The target is peptidyl-prolyl cis-trans isomerase C: MSTIAASHILVEQKFEAEDLLKKLGEGESFADLAKKFSKCPSGQNGGQLGEFGKGQMVLPFEQAAFGLDVDQVSEPVQTQFGYHLILRTK

The starting antibody Fv, with VH and VL each numbered sequentially: VH: EVQLVQSGAEVKKPGSSVKVSCKASGGTFRKLVISWVRQAPGQGLEWMGGIYLIFGMANYAQKFQGRVTITADESTSTAYMELSSLRSEDTAVYYCARLFVGPDPGIASWGQGTLVTVSS VL: NFMLTQPHSVSESPGKTVTISCTRSSGSIGSNNVYWYQQRPGSAPTTVIYRNDKRLSGVPDRFSGSIDSSSNSASLTISGLKTEDEADYYCQSGDDSTYALVFGGGTKLTVL

Modelled complex:
Amino acid sequence: MSTIAASHILVEQKFEAEDLLKKLGEGESFADLAKKFSKCPSGQNGGQLGEFGKGQMVLPFEQAAFGLDVDQVSEPVQTQFGYHLILRTK
Amino acid sequence: EVQLVQSGAEVKKPGSSVKVSCKASGGTFRKLVISWVRQAPGQGLEWMGGIYLIFGMANYAQKFQGRVTITADESTSTAYMELSSLRSEDTAVYYCARLFVGPDPGIASWGQGTLVTVSS
Amino acid sequence: NFMLTQPHSVSESPGKTVTISCTRSSGSIGSNNVYWYQQRPGSAPTTVIYRNDKRLSGVPDRFSGSIDSSSNSASLTISGLKTEDEADYYCQSGDDSTYALVFGGGTKLTVL
Repeated sequence: MSTIAASHILVEQKFEAEDLLKKLGEGESFADLAKKFSKCPSGQNGGQLGEFGKGQMVLPFEQAAFGLDVDQVSEPVQTQFGYHLILRTK
Repeated sequence: EVQLVQSGAEVKKPGSSVKVSCKASGGTFRKLVISWVRQAPGQGLEWMGGIYLIFGMANYAQKFQGRVTITADESTSTAYMELSSLRSEDTAVYYCARLFVGPDPGIASWGQGTLVTVSS
Repeated sequence: NFMLTQPHSVSESPGKTVTISCTRSSGSIGSNNVYWYQQRPGSAPTTVIYRNDKRLSGVPDRFSGSIDSSSNSASLTISGLKTEDEADYYCQSGDDSTYALVFGGGTKLTVL
């Protein structure tokens, strides 16, 4: 079935995600912010998660990611792990 | 089909730690969700926590928060559950389990179980 | 948070039909799928019913699952009961907020 690829940044609080969105709007690199701030191990690789299909992520993450256009960054998405910013890359 | 094979039985003293392994074969390891469930002698099933391997992140039942650590090694396709500060009431069979593909948590396959006995 | 309540034990004769209930304490039983596991003595559990009413491959068609919104419960029904069906049965559902697996207390089925 159809797959997408995405990167993400995971932070604990919503305001941290909002601050990172501001930095992205100022031109900072998504990959660099993931390396600096993400609580997820994927942050060491610029936040990359690779390709995934439906049913392979927690539902709030999946719904947000599949709703993005390529190169679009999501608003903060809450999961049981905290708040994600999601960048769709494919 | 994903198959789960766990490490062998262990006997531990109170205050020590145990680390149980769960090797997965079949499927794509990094896309699995692995849960850990225990069963004390004569008792029911109790969820301890799980790991979403695509994130490399674990969540834990509140009862075990602070004593349990769930990890994975992608290179060996193996998940681990470590329980510290063992007490006699931690004597149980520990199961790893793979969840169905989908948004809700339900178990598709079970490991064979690992008996951990905590005695002085 | 919610609990799933099952009868402690049920018994029935071979050839007959038994139903094991699984009642949700708060929130709707329909909010999340219900799963059923069979555990024979000395063995690991195995999945028999997934997503309310679907049988896992290899499970006999005499096993069926159902949901009853009016009693806020799920049921496992075993018809044509055989002695090999003697086991403990657990229902399970998920908690959307914590992604926890919530198990019922289990039901010991005796066939005689």

Every structure and binding outcome described here came from computation rather than experiment.

Bearing the mutation of VH methionine 57 to alanine, the first design was predicted to bind less strongly than the start. In CDR-H2, the methionine had lain against target Leu10, Cys40, Pro41 and Phe81. The alanine variant could not be placed reliably, but a lone methyl group would presumably fall short of this largely nonpolar patch. The start remained the working design.

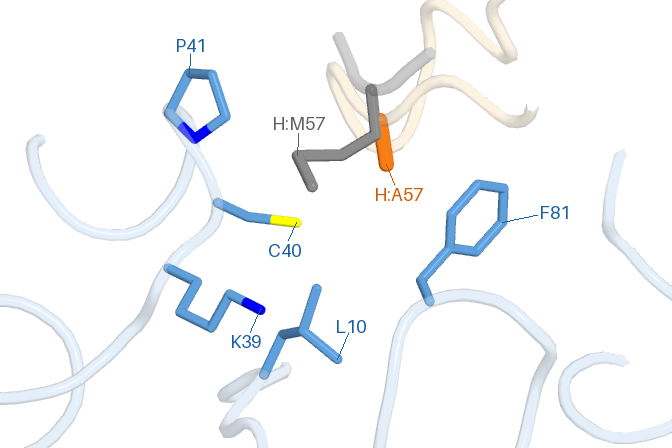
VH methionine 57 (gray) to alanine (orange), with target Leu10, Lys39, Cys40, Pro41 and Phe81 in blue. The close-ups each come from a single predicted structure, whose polar contacts are dashed; the text follows the consensus of the predictions, so the two can differ.

Checked in silico, VH alanine 58 to isoleucine looked like a severe downgrade. This CDR-H2 alanine had only grazed target Phe81, and the mutant gave no trustworthy complex. So slight a contact does not explain the loss, though a bulky, beta-branched residue may have crowded the loop.

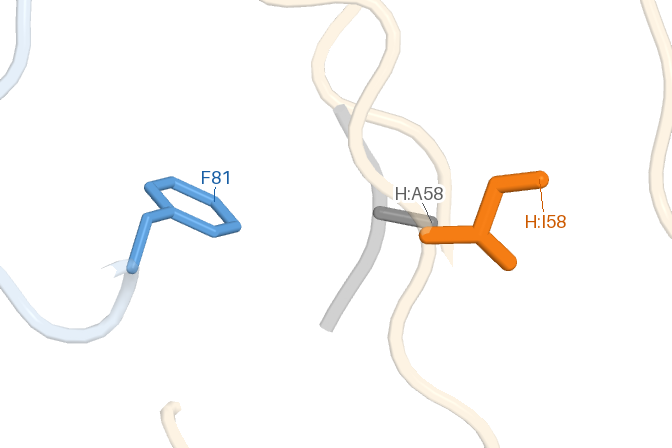
VH alanine 58 to isoleucine, beside target Phe81.

The VH arginine 30 to leucine variant was predicted to perform worse against the target than the working design. From CDR-H1, the arginine had hydrogen-bonded to the backbone of target Leu49 and Glu51. The mutant's binding mode was uncertain, but a leucine side chain has no donors with which to replace those bonds.

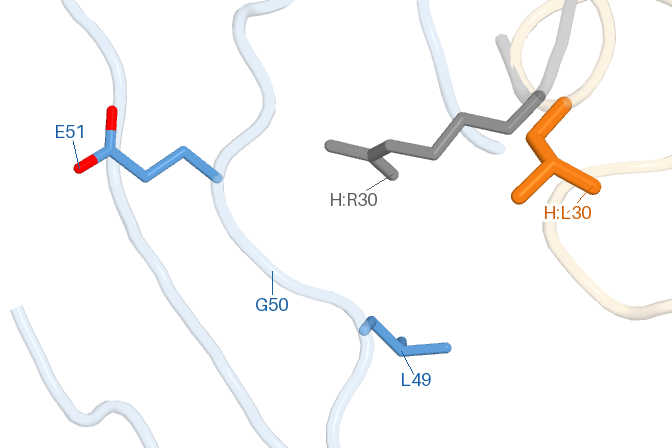
VH arginine 30 to leucine, with target Leu49, Gly50 and Glu51.

Mutating VH valine 101 to lysine left the Fv a weaker predicted binder. The valine, in CDR-H3, had rested on target Gly55. No dependable arrangement emerged with lysine, whose long, charged side chain may be hard to accommodate so near the target loop.

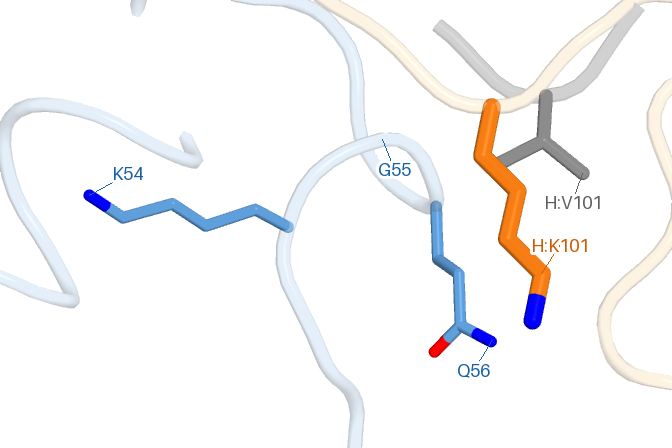
VH valine 101 to lysine, with target Lys54, Gly55 and Gln56.

With VH tyrosine 52 changed to glycine, the antibody was expected to bind less strongly. The CDR-H2 tyrosine had leaned on target Val58 and Phe81. Glycine removed that aromatic surface and may also have loosened the loop, although the complex was too uncertain to tell.

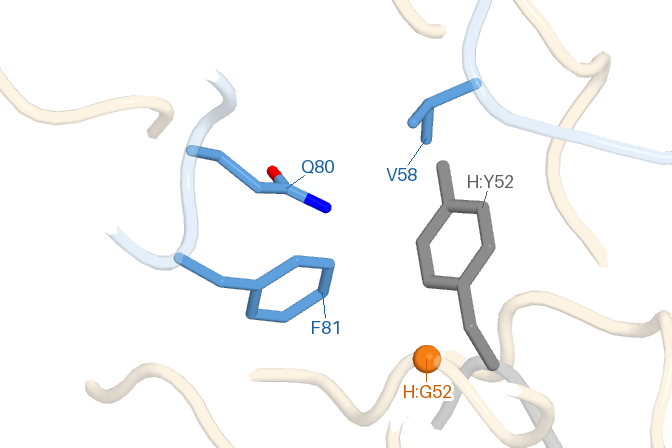
VH tyrosine 52 to glycine, with target Val58, Gln80 and Phe81.

In the modelling, VH methionine 57 to isoleucine looked like a step down. It yielded no reliable structure to compare with the methionine's packing against target Leu10, Cys40, Pro41 and Phe81. Since alanine had also fared worse, hydrophobicity alone seemed insufficient, and reach and flexibility probably mattered.

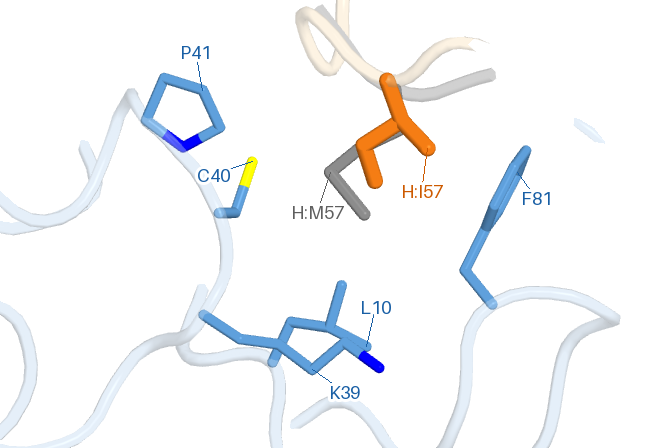
VH methionine 57 to isoleucine, with target Leu10, Lys39, Cys40, Pro41 and Phe81.

The VH proline 103 to asparagine variant outperformed the working design in the predictions and took its place. The CDR-H3 proline had contacted target Leu59. Asparagine kept that contact, added one with target Gly55 and hydrogen-bonded to target Glu62. The amide may have helped, but so may releasing the backbone from the proline ring.

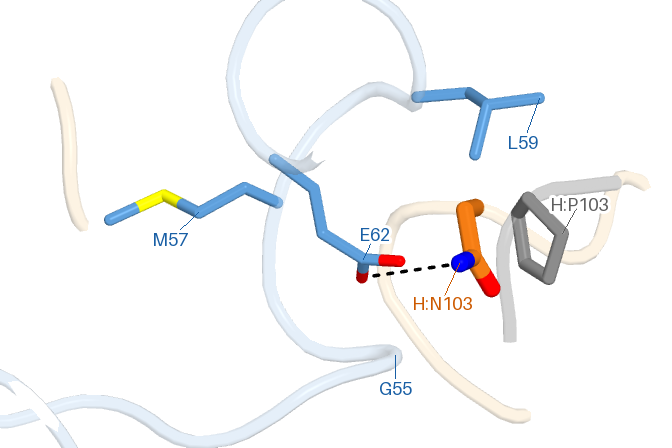
VH proline 103 to asparagine, with target Gly55, Met57, Leu59 and Glu62.

Changing VH tyrosine 52 to leucine made for weaker computed binding than that of the new working design. Where the ring had packed against target Val58 and Phe81, leucine merely brushed Gln56 and Val58. VH Ile54 picked up target Phe52 and VL Thr98 met target Gln80, but VL Tyr99 lost Gln80 and VH Asn103 lost its bond to target Glu62. An aliphatic group apparently could not stand in for the broad ring.

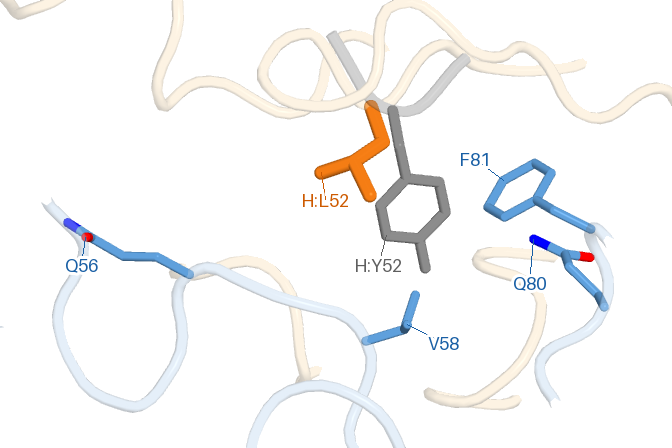
VH tyrosine 52 to leucine, with target Gln56, Val58, Gln80 and Phe81.

Carrying VH lysine 31 to leucine, the Fv was predicted to bind more strongly, and the mutation was kept. The CDR-H1 lysine had lain against target Gln56, whereas leucine only skimmed Glu51, Phe52 and Gln56. VH Ile54 gained packing with target Phe52, as did VH Val101 with target Gln56, while VH Asn103 gave up target Gly55 and the bond to Glu62. The benefit may therefore have come from neighbors settling differently, and the Glu62 bond seemed dispensable.

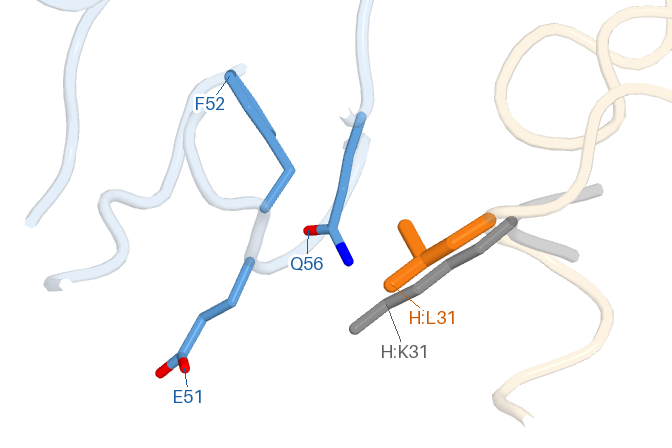
VH lysine 31 to leucine, with target Glu51, Phe52 and Gln56.

Tested computationally, VH arginine 30 to threonine came out as a downgrade. The bonds to the backbone of target Leu49 and Glu51 disappeared, and threonine found no lasting partner, although VH Leu31 settled onto target Gln56. With leucine also unfavorable at VH position 30, the site seemed to need both arginine's length and its donors.

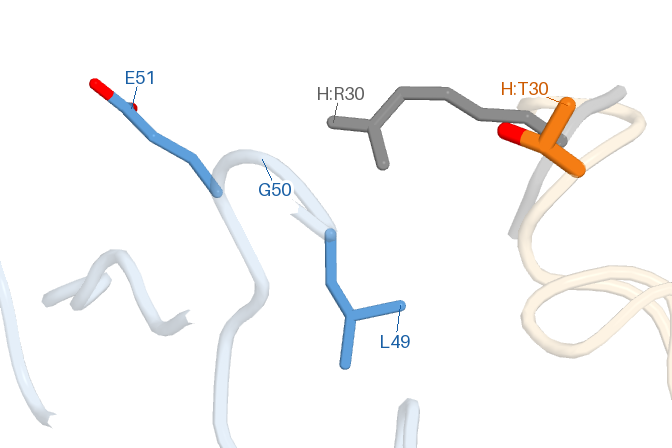
VH arginine 30 to threonine, with target Leu49, Gly50 and Glu51.

The VH valine 101 to asparagine variant was predicted to perform about on par with the working design and was not adopted. Valine had touched target Gly55, Gln56 and Met57, of which asparagine retained only Gly55. New packing elsewhere may have compensated: VH Leu31, Met57 and Asn59 met target Gln56, Pro41 and Gln80, respectively.

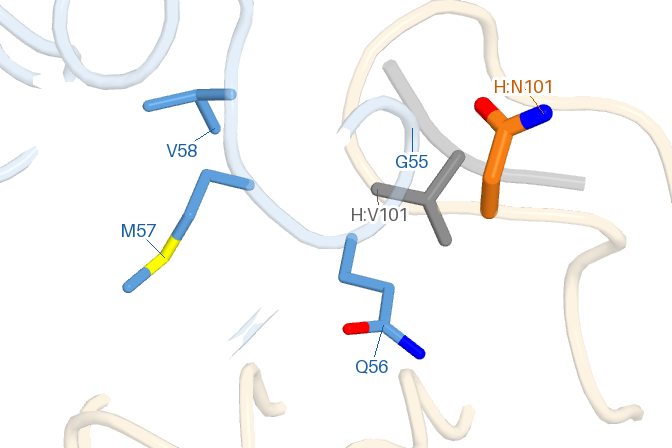
VH valine 101 to asparagine, with target Gly55, Gln56, Met57 and Val58.

Mutating VH asparagine 103 to glutamate gave a stronger predicted binder, which became the working design. Both residues made only glancing contact with target Leu59, so their own contacts did not explain the gain. However, VH Gly102 acquired a main-chain hydrogen bond with target Leu59, and VH Met57 closed onto target Pro41. Glutamate may have acted indirectly, by changing how CDR-H3 sat.

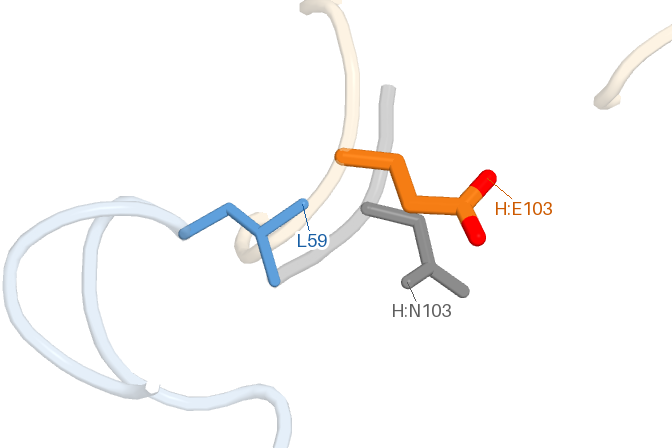
VH asparagine 103 to glutamate, beside target Leu59.

Bearing VH valine 101 to glycine, the antibody bound with roughly unchanged strength in the predictions, so valine stayed. Packing against target Gln56 and Met57 gave way to a light touch on Gly55. VH Gly102 traded its main-chain bonds with target Met57 and Leu59 for one with Gly55, while VH Glu103 contacted target Gly55 and bonded backbone to backbone with target Met57. The loop seemed to offset the missing side chain by shifting its pairing.

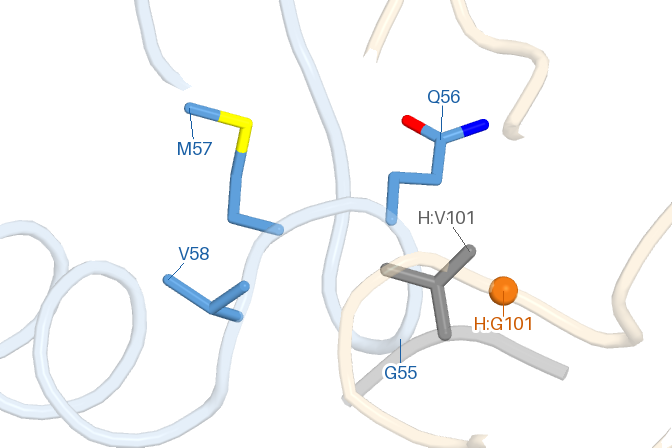
VH valine 101 to glycine, with target Gly55, Gln56, Met57 and Val58.

Modelled on this working design, VH tyrosine 52 to glycine looked like a major downgrade. By then the tyrosine was hydrogen-bonding to target Gln80 and packing against Gln80 and Phe81, and without it no convincing complex formed. That added polar role might explain why the penalty was steeper than in the starting background.

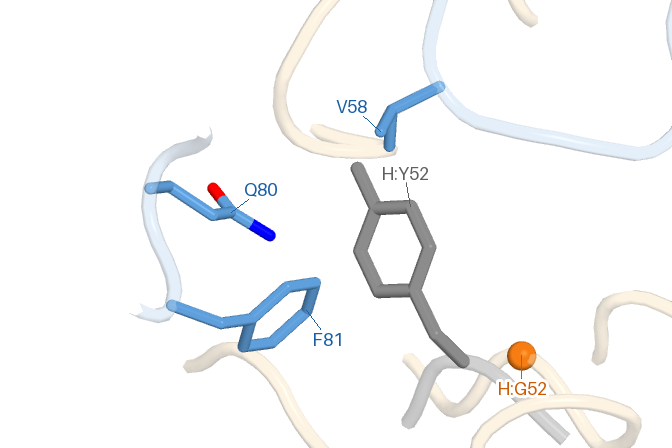
VH tyrosine 52 to glycine, with target Val58, Gln80 and Phe81.

The VH methionine 57 to glutamine variant roughly matched the working design in computed binding and was not carried forward. Glutamine held on to target Leu10 and Phe81, exchanging the Cys40 and Pro41 contacts for a hydrogen bond to the Lys39 backbone. VH Asn59 gained a bond to target Gln80, but VH Ile54 lost target Phe52, and VH Phe55 lost target Leu49 and Met57. Unlike alanine and isoleucine, glutamine shares methionine's reach and flexibility, which probably made it tolerable.

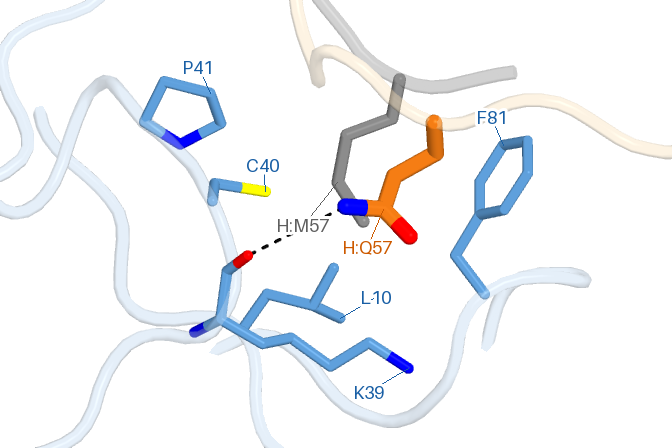
VH methionine 57 to glutamine, with target Leu10, Lys39, Cys40, Pro41 and Phe81.

Changing VH phenylalanine 55 to glycine left the Fv a far weaker predicted binder. This CDR-H2 ring had nestled among target His8, Cys40, Leu49, Met57, Phe61, Phe81 and His84. The mutant could not be positioned with confidence, but glycine would presumably leave that aromatic, largely hydrophobic pocket empty.

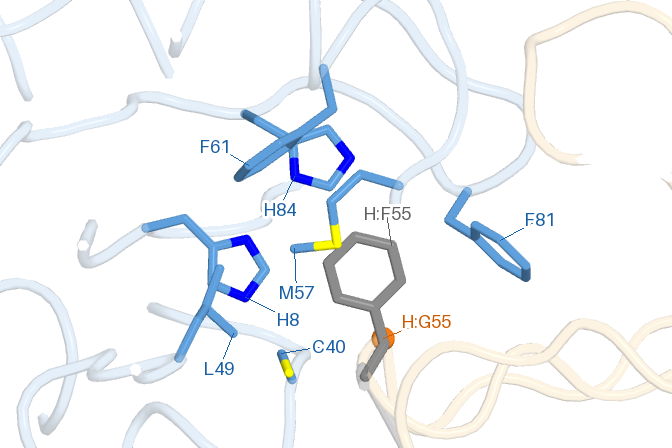
VH phenylalanine 55 to glycine, with target His8, Cys40, Leu49, Met57, Phe61, Phe81 and His84.

The best design overall combined VH lysine 31 to leucine with VH proline 103 to glutamate, reached by way of asparagine. It was predicted to bind far better than the start, with moderate confidence in the modelled interface.

Its sequence: VH: EVQLVQSGAEVKKPGSSVKVSCKASGGTFRLLVISWVRQAPGQGLEWMGGIYLIFGMANYAQKFQGRVTITADESTSTAYMELSSLRSEDTAVYYCARLFVGEDPGIASWGQGTLVTVSS VL: NFMLTQPHSVSESPGKTVTISCTRSSGSIGSNNVYWYQQRPGSAPTTVIYRNDKRLSGVPDRFSGSIDSSSNSASLTISGLKTEDEADYYCQSGDDSTYALVFGGGTKLTVL

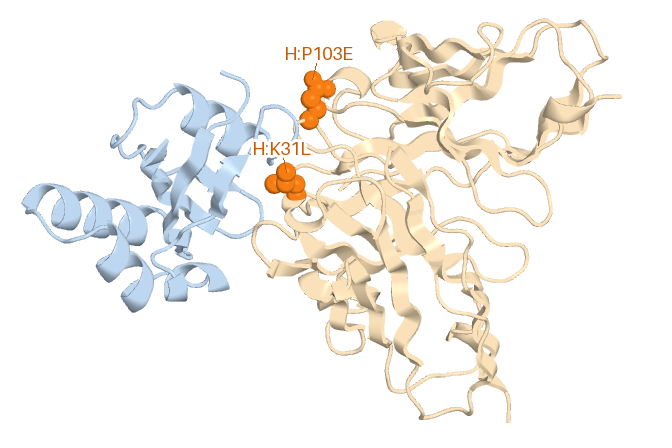
The whole final complex, with the target pale blue, the binder pale orange and the changed side chains, VH Leu31 and Glu103, as orange spheres.

For this target, the predictions favor an interface built around CDR-H2. VH Phe55 fills the hydrophobic pocket with VH Ile54 alongside, and VH Tyr52 presents a hydrogen-bonding aromatic side chain to target Gln80 and Phe81, with VL Tyr99 also meeting Gln80. VH position 57 suits a long, flexible residue such as methionine or glutamine. In CDR-H1, they favor arginine at VH position 30, to reach the backbone of target Leu49 and Glu51, and leucine over lysine at 31.

CDR-H3 appears to rely largely on main-chain pairing through VH Gly102, with valine, asparagine or glycine acceptable at 101, and glutamate preferred to asparagine and proline at 103. The predictions argue against removing either CDR-H2 aromatic ring, placing alanine or isoleucine at VH position 57, enlarging VH Ala58 to isoleucine, shortening VH Arg30, or putting lysine at VH position 101.